# Design review: a nanobody against a Bet v I/Major latex protein domain

The target was a Bet v I/Major latex protein domain-containing protein from Mesangiospermae.

Target sequence: MHGQVSNELEVDVPASKVWEIYGTTKLPQLTQEALKDFVEKVEIVGDGGVGSTVKIVFVPGVIPGITWYKKKYTKVDNENRVKETEDVEGGYLDLGFTLYRVRFEIIEKDKDSSIIKSTVEYDLKDEAAANASIISIAPYAKLAQAAKEQLIKTKA

Starting nanobody, numbered sequentially: EVQLLESGGGLVQPGGSLRLSCAASGFTSITLYSYWVRQAPGKGPEWVSTINDVSGITYYADSVKGRFTISRDNSKNTLYLQMNSLRAEDTAVYYCAKITIDENLLLSNYRGQGTLVTVSS

Co-folded model of the target and the binder:
């Protein structure tokens, strides 16, 4: 089965400033700080371009049956401000997911404001359909809120 | 304020049973997951079991599968862990925890104070 969930958050900050976080390795670094109640450790390999990998180690119990996963950057489009990642090891793939993709889009609203759009897209084996219940956009919504708060603090 | 209070721990012989309870109070956000984590002396925390509060689907660590059962009673706002066929290696402080989501899609992770389970002859 195929599924998708999304979140959008408006930020009174230019899209280029939001992209300085989302389009680089600053985003996984922010993940560790912003989601410290959920993420125990983040390990980054690469410079943030396509092919870079991020290993996420979870606080025990926050995702049922999952202690870590590794994802790979599959798209980093600086012109359109789009980043995509796909899981490559562990985590959701061990629960019957055949695709787990996250897409971040930084959409210019006007010269001084933007929208952070986060999307989780997944494919799941039909016999594992009950595991769709662990899919949530909430971690990425929390990350977007943290990025907004950081950027607003530095705006003055 | 938000509280999670565990009870039901104690001393039990190997092969015995205990039922842990976790009373929740003060929560205004929606609970997504309720779960148990344990920490044995000298070890790091170990996930034990989770229930998805929306779907009711349950998950267990391999070390406890078939022996432990997680459940909840929403009328009492209480989470349970039924522990059967207890072994010495189940000796630990057991913590209940909740993951909640608010109307702005923000997650929070709450953990109780713990209750001690000792499995010994």
């Amino acid at each position: 089965m195929h599924g998708q969930v999304s979140n959008e958050l408006e930020v009174d900050v230019p899209a280029s400033k939001v992209w300085e976080i989302y389009g680089t390795t600053k985003l996984p670094q922010l993940t560790q700080e912003a989601l410290k109640d959920f993420v125990e450790k983040v390990e980054i390999v690469g410079d943030g371009g396509v092919g870079s990998t991020v290993k996420i180690v979870f606080v025990p119990g926050v995702i049922p049956g999952i202690t870590w996963y590794k994802k790979k950057y599959t798209k980093v489009d600086n012109e359109n401000r789009v980043k995509e990642t796909e899981d490559v090891e562990g985590g959701y793939l061990d629960l019957g997911f055949t695709l787990y993709r996250v897409r971040f889009e930084i959409i210019e609203k006007d010269k001084d404001s933007s929208i952070i759009k986060s999307t989780v897209e997944y494919d799941l084996k039909d016999e594992a359909a009950a595991n769709a219940s662990i899919i949530s956009i909430a971690p990425y919504a929390k990350l977007a809120q943290a990025a907004k708060e950081q950027l607003i603090k530095t705006k003055a | 304020e938000v509280q999670l209070l565990e009870s039901g721990g104690g001393l039990v012989q190997p092969g015995g049973s205990l039922r842990l309870s976790c009373a929740a109070s003060g929560f205004t956000s929606i609970t997504l997951y309720s779960y148990w984590v344990r920490q044995a002396p000298g070890k790091g925390p170990e996930w034990v079991s989770t229930i998805n509060d929306v779907s009711g689907i349950t998950y267990y660590a391999d070390s406890v599968k078939g022996r432990f059962t997680i459940s909840r009673d929403n009328s009492k706002n209480t989470l349970y862990l039924q522990m059967n066929s207890l072994r010495a290696e189940d000796t630990a402080v057991y913590y209940c925890a909740k993951i909640t989501i608010d109307e702005n899609l923000l997650l929070s992770n709450y953990r109780g104070q713990g209750t001690l389970v000792t499995v010994s002859s």

All structures and changes in binding described here were computed, and none was checked by experiment.

## 1. I57T + Y59R

Two CDR2 residues of the binder, Ile57 and Tyr59, were replaced with more polar ones. Their contacts were unknown because the starting design could not be placed reliably on the target. The mutant underperformed the start in silico. Its placement was also uncertain, leaving no structural explanation.

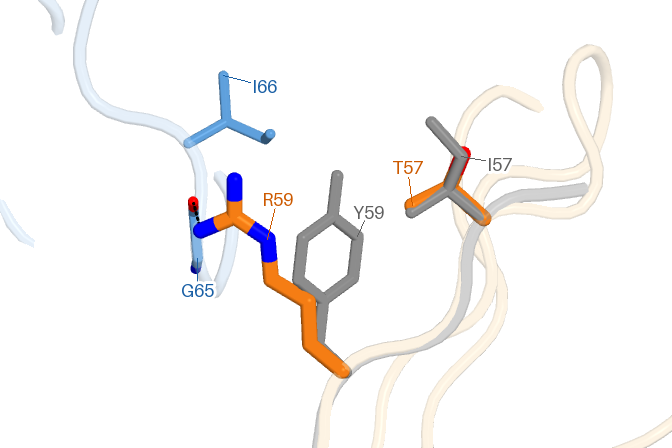
I57T + Y59R near target Gly65 and Ile66, with the old binder overlaid on the new pose, old side chains in gray, new ones in orange and target residues in blue. Only one of the repeated predictions is pictured each time, with dashes for its possible hydrogen bonds; the text goes by what most predictions agree on, which may be fewer bonds.

## 2. Y35K + L107W

Binder Tyr35 in CDR1 became a charged lysine, and Leu107 in CDR3 a bulky tryptophan. Neither original residue had a known partner. The pair was computed to be unfavorable relative to the start. No dependable pose emerged, and the two effects could not be separated.

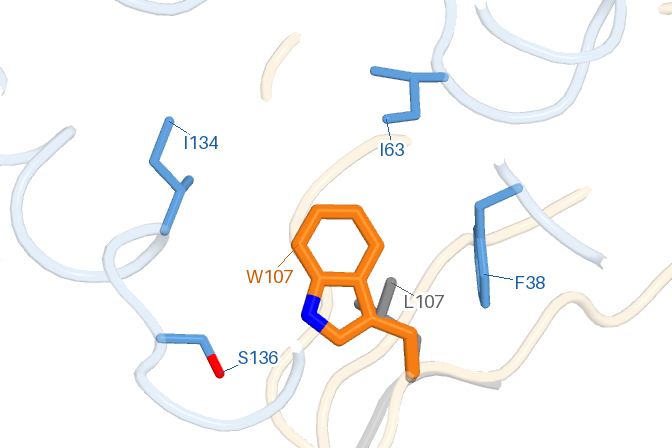
L107W near target Phe38, Ile63, Ile134 and Ser136, with the old binder overlaid on the new pose.

## 3. Y35N + L107I

The same binder positions, still without assigned contacts, received asparagine and isoleucine. These mutations were predicted to weaken binding, so the start remained the running best. The binding mode was again unresolved and offered no reason for the decline.

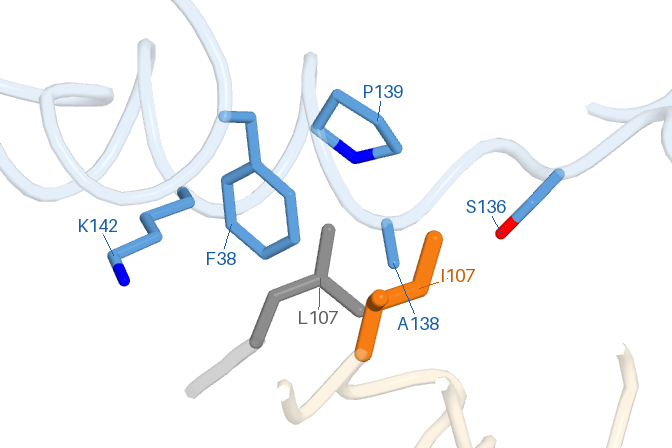
L107I beside target Phe38, Ala138 and Pro139.

## 4. N52V

Binder Asn52 in CDR2, whose surroundings were undetermined, became valine. The mutant outperformed the start in silico and became the running best. It adopted a credible pose, with Val52 against target Pro64. Replacing a polar amide with a compact hydrophobic group probably suited the nonpolar proline ring.

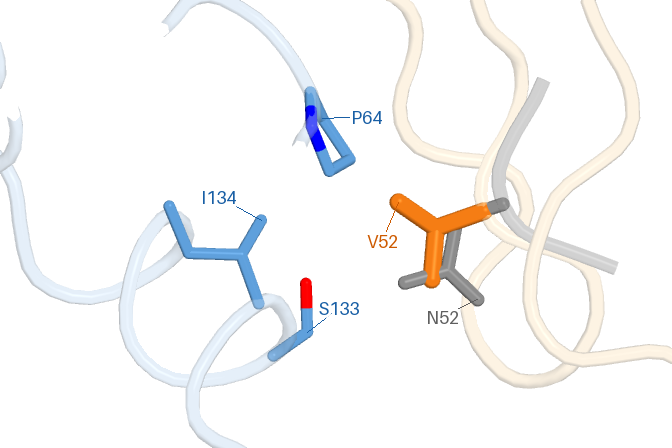
N52V beside target Pro64, Ser133 and Ile134.

## 5. Y33F

Binder Tyr33 in CDR1 rested on target Pro64 and hydrogen-bonded to the backbone of target Ile134. Removing its hydroxyl was predicted to diminish binding sharply, and the mutant could not be placed reliably. The hydroxyl may have helped to settle this particular sequence, although that did not make it a general requirement.

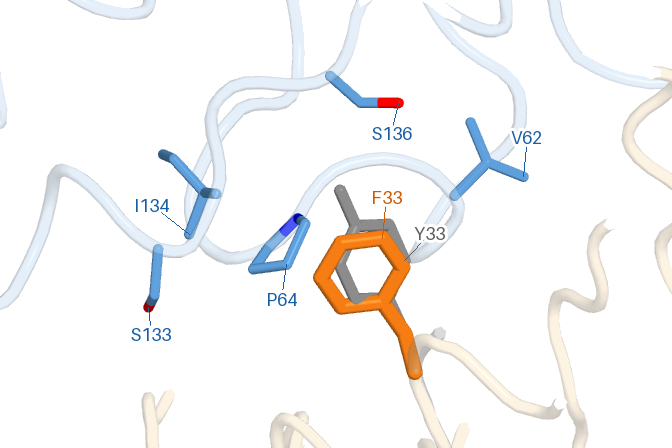
Y33F near target Val62, Pro64 and Ile134, with the mutant overlaid on the earlier pose.

## 6. Y59T

Binder Tyr59 lay against target Pro64, Asn131 and Ile134, and also hydrogen-bonded to that asparagine. Threonine here was computed to be highly unfavorable. No clear pose remained, plausibly because the short side chain could not bridge the target's loop and the neighboring helix.

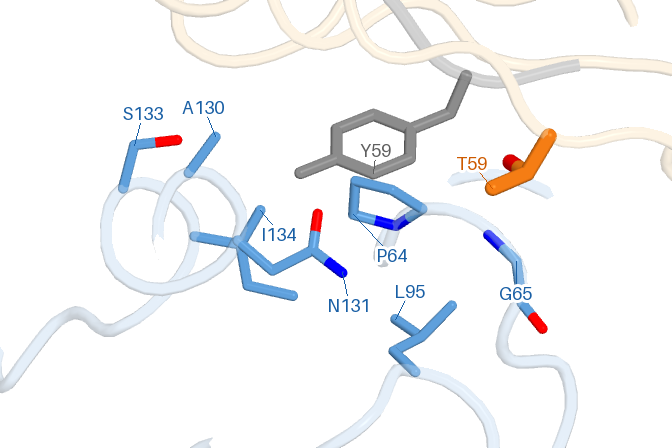
Y59T beside target Pro64, Asn131 and Ile134.

## 7. Y35T + T50Y

This mutant exchanged binder Tyr35, which touched target Gly61, and binder Thr50, which touched target Pro64. It underperformed the running best by a wide margin in silico and had no trustworthy pose. Losing a ring at position 35 may have left a gap, or adding one at position 50 may have crowded the target loop.

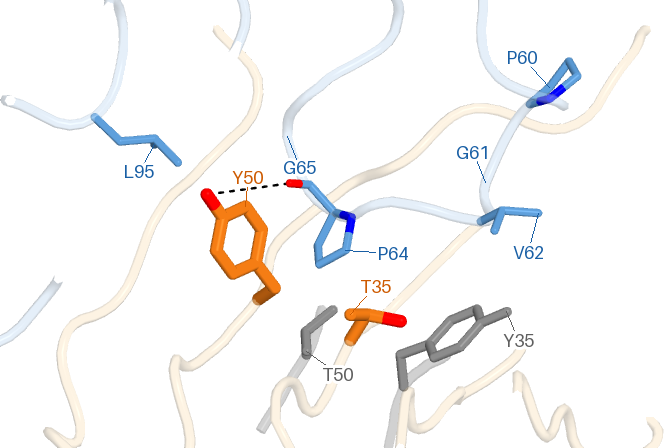
Y35T + T50Y along target Pro60, Gly61, Val62 and Pro64.

## 8. I99V + S108T

In CDR3, binder Ile99 contacted target Phe38 and Val62, while binder Ser108 grazed the same phenylalanine. The two conservative mutations left predicted binding about unchanged and were not kept.

Binder Val99 retained target Phe38 but lost Val62, and binder Thr108 remained peripheral. The hydrogen bond from binder Tyr33 to target Ile134 also disappeared, suggesting that neither lost contact was essential in this setting.

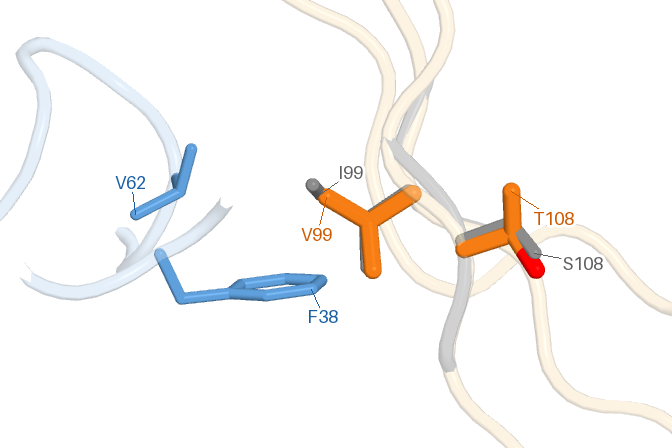
I99V + S108T beside target Phe38 and Val62.

## 9. I101V

Binder Ile101 in CDR3 made only glancing contact with target Ala138. Shortening it to valine was predicted to strengthen binding, and the mutation joined N52V in the running best. Val101 touched that alanine just as lightly, so the contacts did not explain the gain.

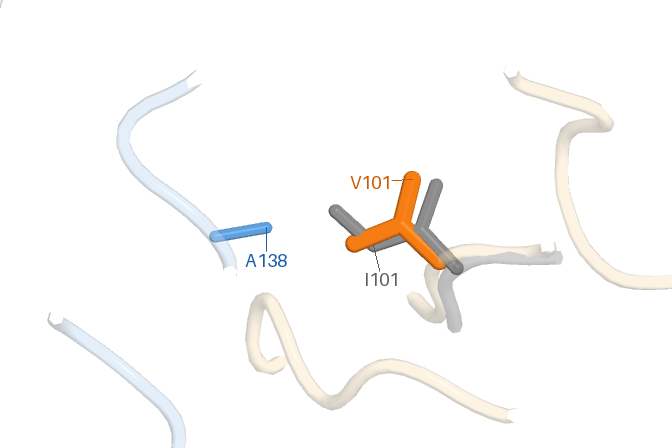
I101V beside target Ala138.

## 10. I57V + L106N

Binder Ile57 sat against target Ala130, and binder Leu106 against target Gln145. Changing them to valine and asparagine was computed to be favorable, and both mutations were carried forward.

Val57 now only brushed target Ala130, and Asn106 had no persistent partner. The original contacts were apparently dispensable, but their loss did not account for the improvement, and neither mutation could be credited alone.

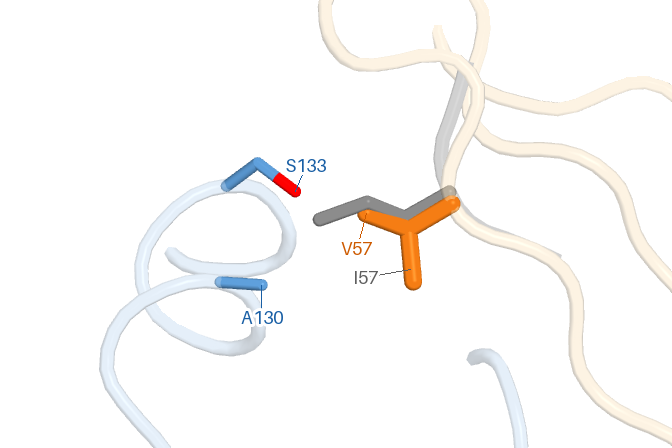
I57V beside target Ala130 and Ser133.

## 11. V52N + V57T

Polar residues replaced binder Val52, which contacted target Pro64 and Ser133, and binder Val57, which skimmed target Ala130. The pair was predicted to weaken binding greatly.

Asn52 formed a hydrogen bond to target Ser133, while Thr57 made no lasting contact. Elsewhere, binder Tyr33 and Ser55 lost their hydrogen bonds to target Ile134 and Ser133, respectively, and binder Tyr59 no longer packed against target Asn131. Together with mutant 4, this suggested that valine at position 52 supported its neighbors better, though V57T may have contributed.

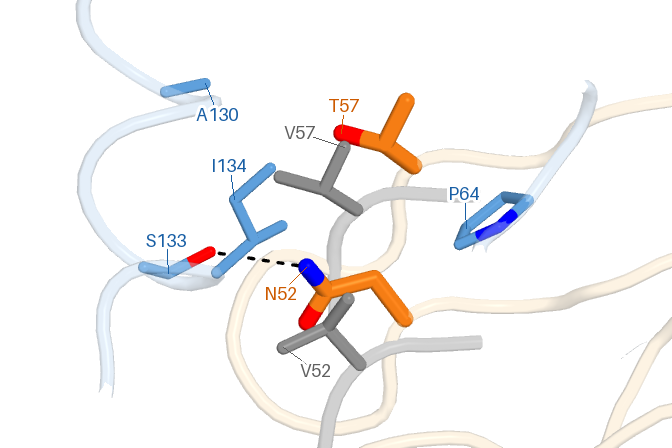
V52N + V57T near target Pro64, Ala130, Ser133 and Ile134.

## 12. Y59S

In the running best, binder Tyr59 still spanned target Pro64, Asn131 and Ile134. The serine mutant underperformed severely in silico and lacked a well-defined pose. As with threonine, a hydroxyl on a short side chain seemed a poor substitute for the reach and surface of the ring.

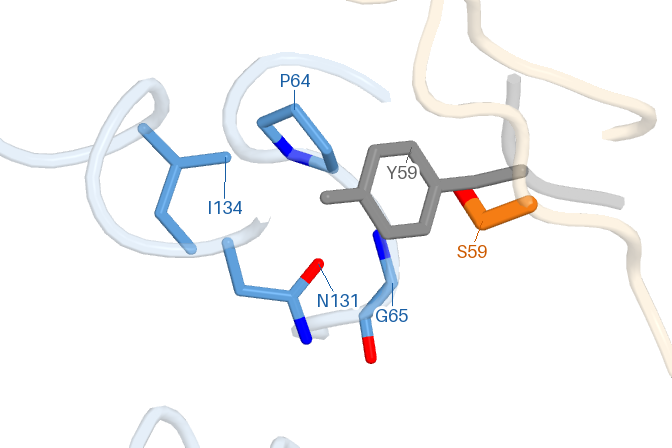
Y59S beside target Pro64, Gly65, Asn131 and Ile134.

## 13. Y59E

Glutamate next replaced binder Tyr59, the hydrogen-bond partner of target Asn131. This was computed to be strongly unfavorable, and no reliable complex resulted. Glutamate can accept hydrogen bonds, but it lacks a ring, and its charge was probably ill suited to target Pro64 and Ile134.

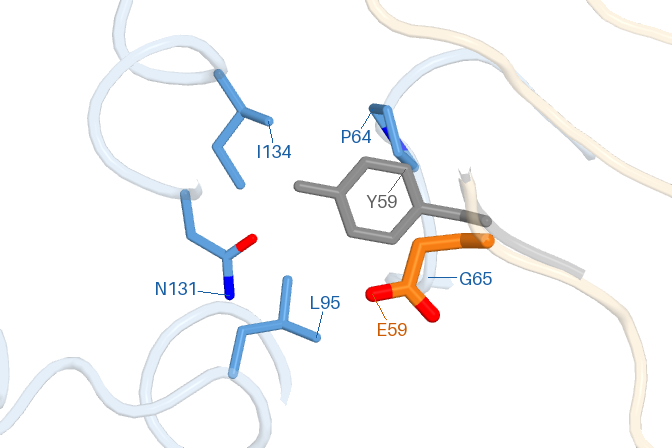
Y59E beside target Pro64, Leu95, Asn131 and Ile134.

## 14. Y33F + T58L

Binder Tyr33 contacted target Pro64 and hydrogen-bonded to the backbone of target Ile134, whereas binder Thr58 had no regular partner. Mutating both was predicted to boost binding, and this became the running best.

Phe33 lay against target Pro64 and Ile134, Leu58 stayed off the target, and binder Val52 lost its contact with the proline. Nonpolar packing may have compensated for the missing hydrogen bond. The contrast with mutant 5 showed that Y33F depended on context, which could have come from T58L or from the intervening I101V, I57V and L106N.

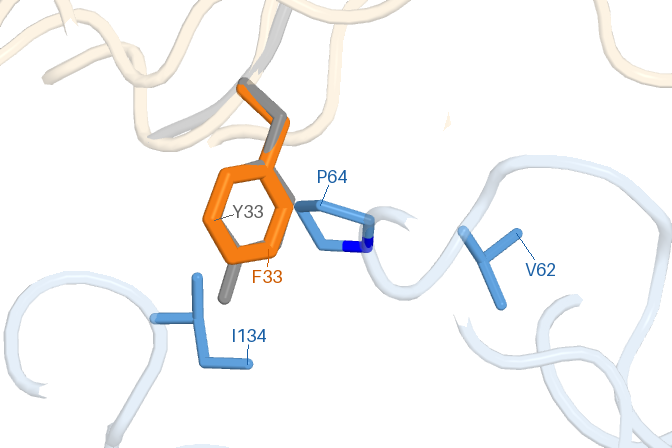
Y33F beside target Val62, Pro64 and Ile134.

## 15. Y35F

Binder Tyr35, which rested against target Gly61, lost its hydroxyl. The mutation was predicted to diminish binding substantially. Phe35 kept the glycine contact, but binder Leu105 came away from target Asn7. The hydroxyl may have helped to orient the binder, although the local contacts did not explain so large an effect.

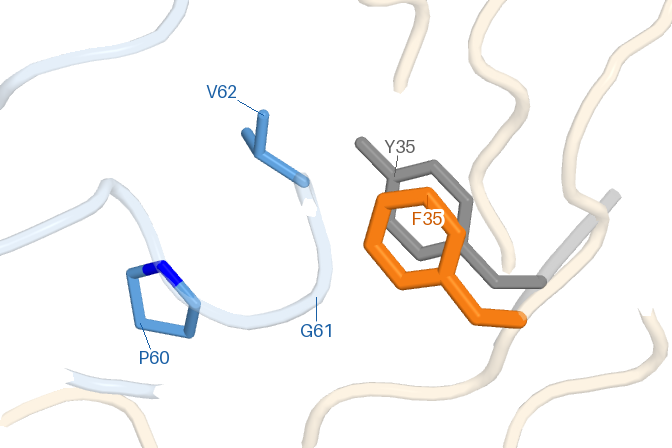
Y35F beside target Pro60, Gly61 and Val62.

## 16. F33I + L107Q

Binder Phe33 covered target Pro64 and Ile134, and binder Leu107 nestled among target Phe38, Ala138 and Pro139. With isoleucine and glutamine in their places, the mutant greatly underperformed the running best in silico. Its pose became uncertain. Either the loss of a ring or the introduction of an amide into a hydrophobic patch could have been responsible.

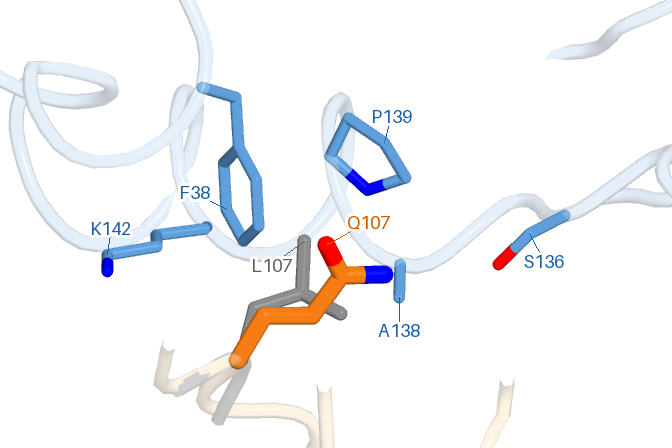
L107Q among target Phe38, Ala138 and Pro139.

## 17. L105F

Binder Leu105 in CDR3 touched target Asn7 and Ala141. Enlarging it to phenylalanine was computed to be roughly neutral, and leucine was retained. Phe105 contacted target Ala138 and Ala141, while binder Leu107 gained a contact with target Lys142. The mutant appeared to trade one set of contacts for another of similar value.

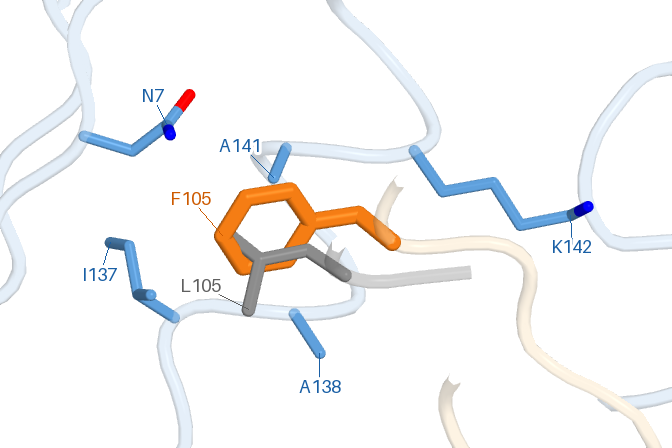
L105F near target Asn7, Ala138, Ala141 and Lys142.

## 18. V52Y + S55A

Binder Val52 packed against target Ser133, to which binder Ser55 was hydrogen-bonded. Replacing them with tyrosine and alanine was predicted to weaken binding markedly.

Tyr52 reached target Pro64, Ser133 and Ile134, but Ala55 only grazed the serine, and binder Phe33 lost contact with target Ile134. The larger ring may have displaced Phe33, or the missing hydrogen bond may have been costly.

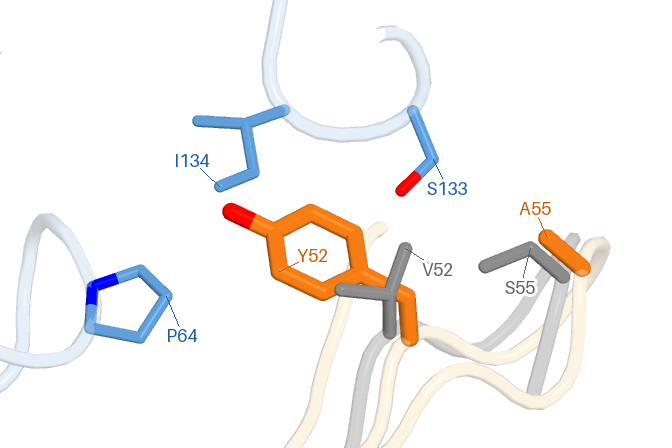
V52Y + S55A beside target Pro64, Ser133 and Ile134.

## The overall best and what the predictions favored

Mutant 14 was the overall best, carrying Y33F + N52V + I57V + T58L + I101V + L106N. It far outperformed the start in silico, and its interface was predicted with confidence.

Final sequence: EVQLLESGGGLVQPGGSLRLSCAASGFTSITLFSYWVRQAPGKGPEWVSTIVDVSGVLYYADSVKGRFTISRDNSKNTLYLQMNSLRAEDTAVYYCAKITVDENLNLSNYRGQGTLVTVSS

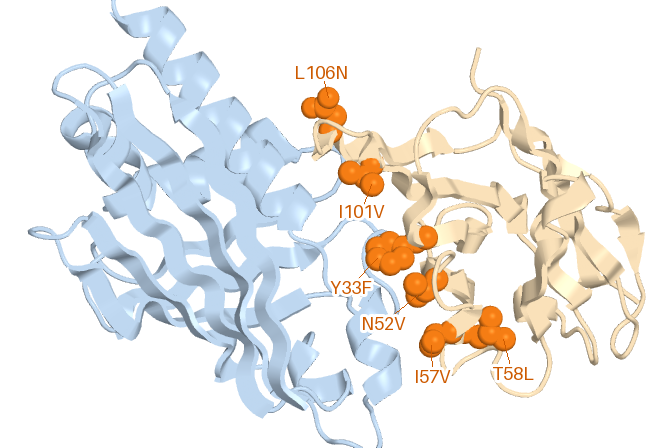
The final complex, with the target in pale blue, the binder in pale orange and side chains that differ from the start as orange spheres.

The predictions favored a largely nonpolar grip on the target's Pro60 to Gly65 loop and the helical residues around Ile134. Binder Tyr59 bridged the two, Phe33 added a second ring, and Tyr35, Thr50 and the framework residues Pro45 and Trp47 lined the loop. Nearby, compact binder Val52 and hydrogen-bonding Ser55 engaged target Ser133.

In CDR3, the favored design placed aliphatic Ile99 and Leu107 against target Phe38, with binder Asn109 hydrogen-bonded to the backbone of target Asp37. Binder position 105 accepted leucine or phenylalanine, and position 101 did better with valine than isoleucine.

The predictions argued most clearly against small or charged residues at binder position 59, removal of the Tyr35 hydroxyl, and asparagine at position 52. Tyrosine at 50 or 52, alanine at 55, isoleucine at 33 and glutamine at 107 also warranted caution, although each was tested only in a pair. Phenylalanine at 33 was favored only alongside the other retained mutations.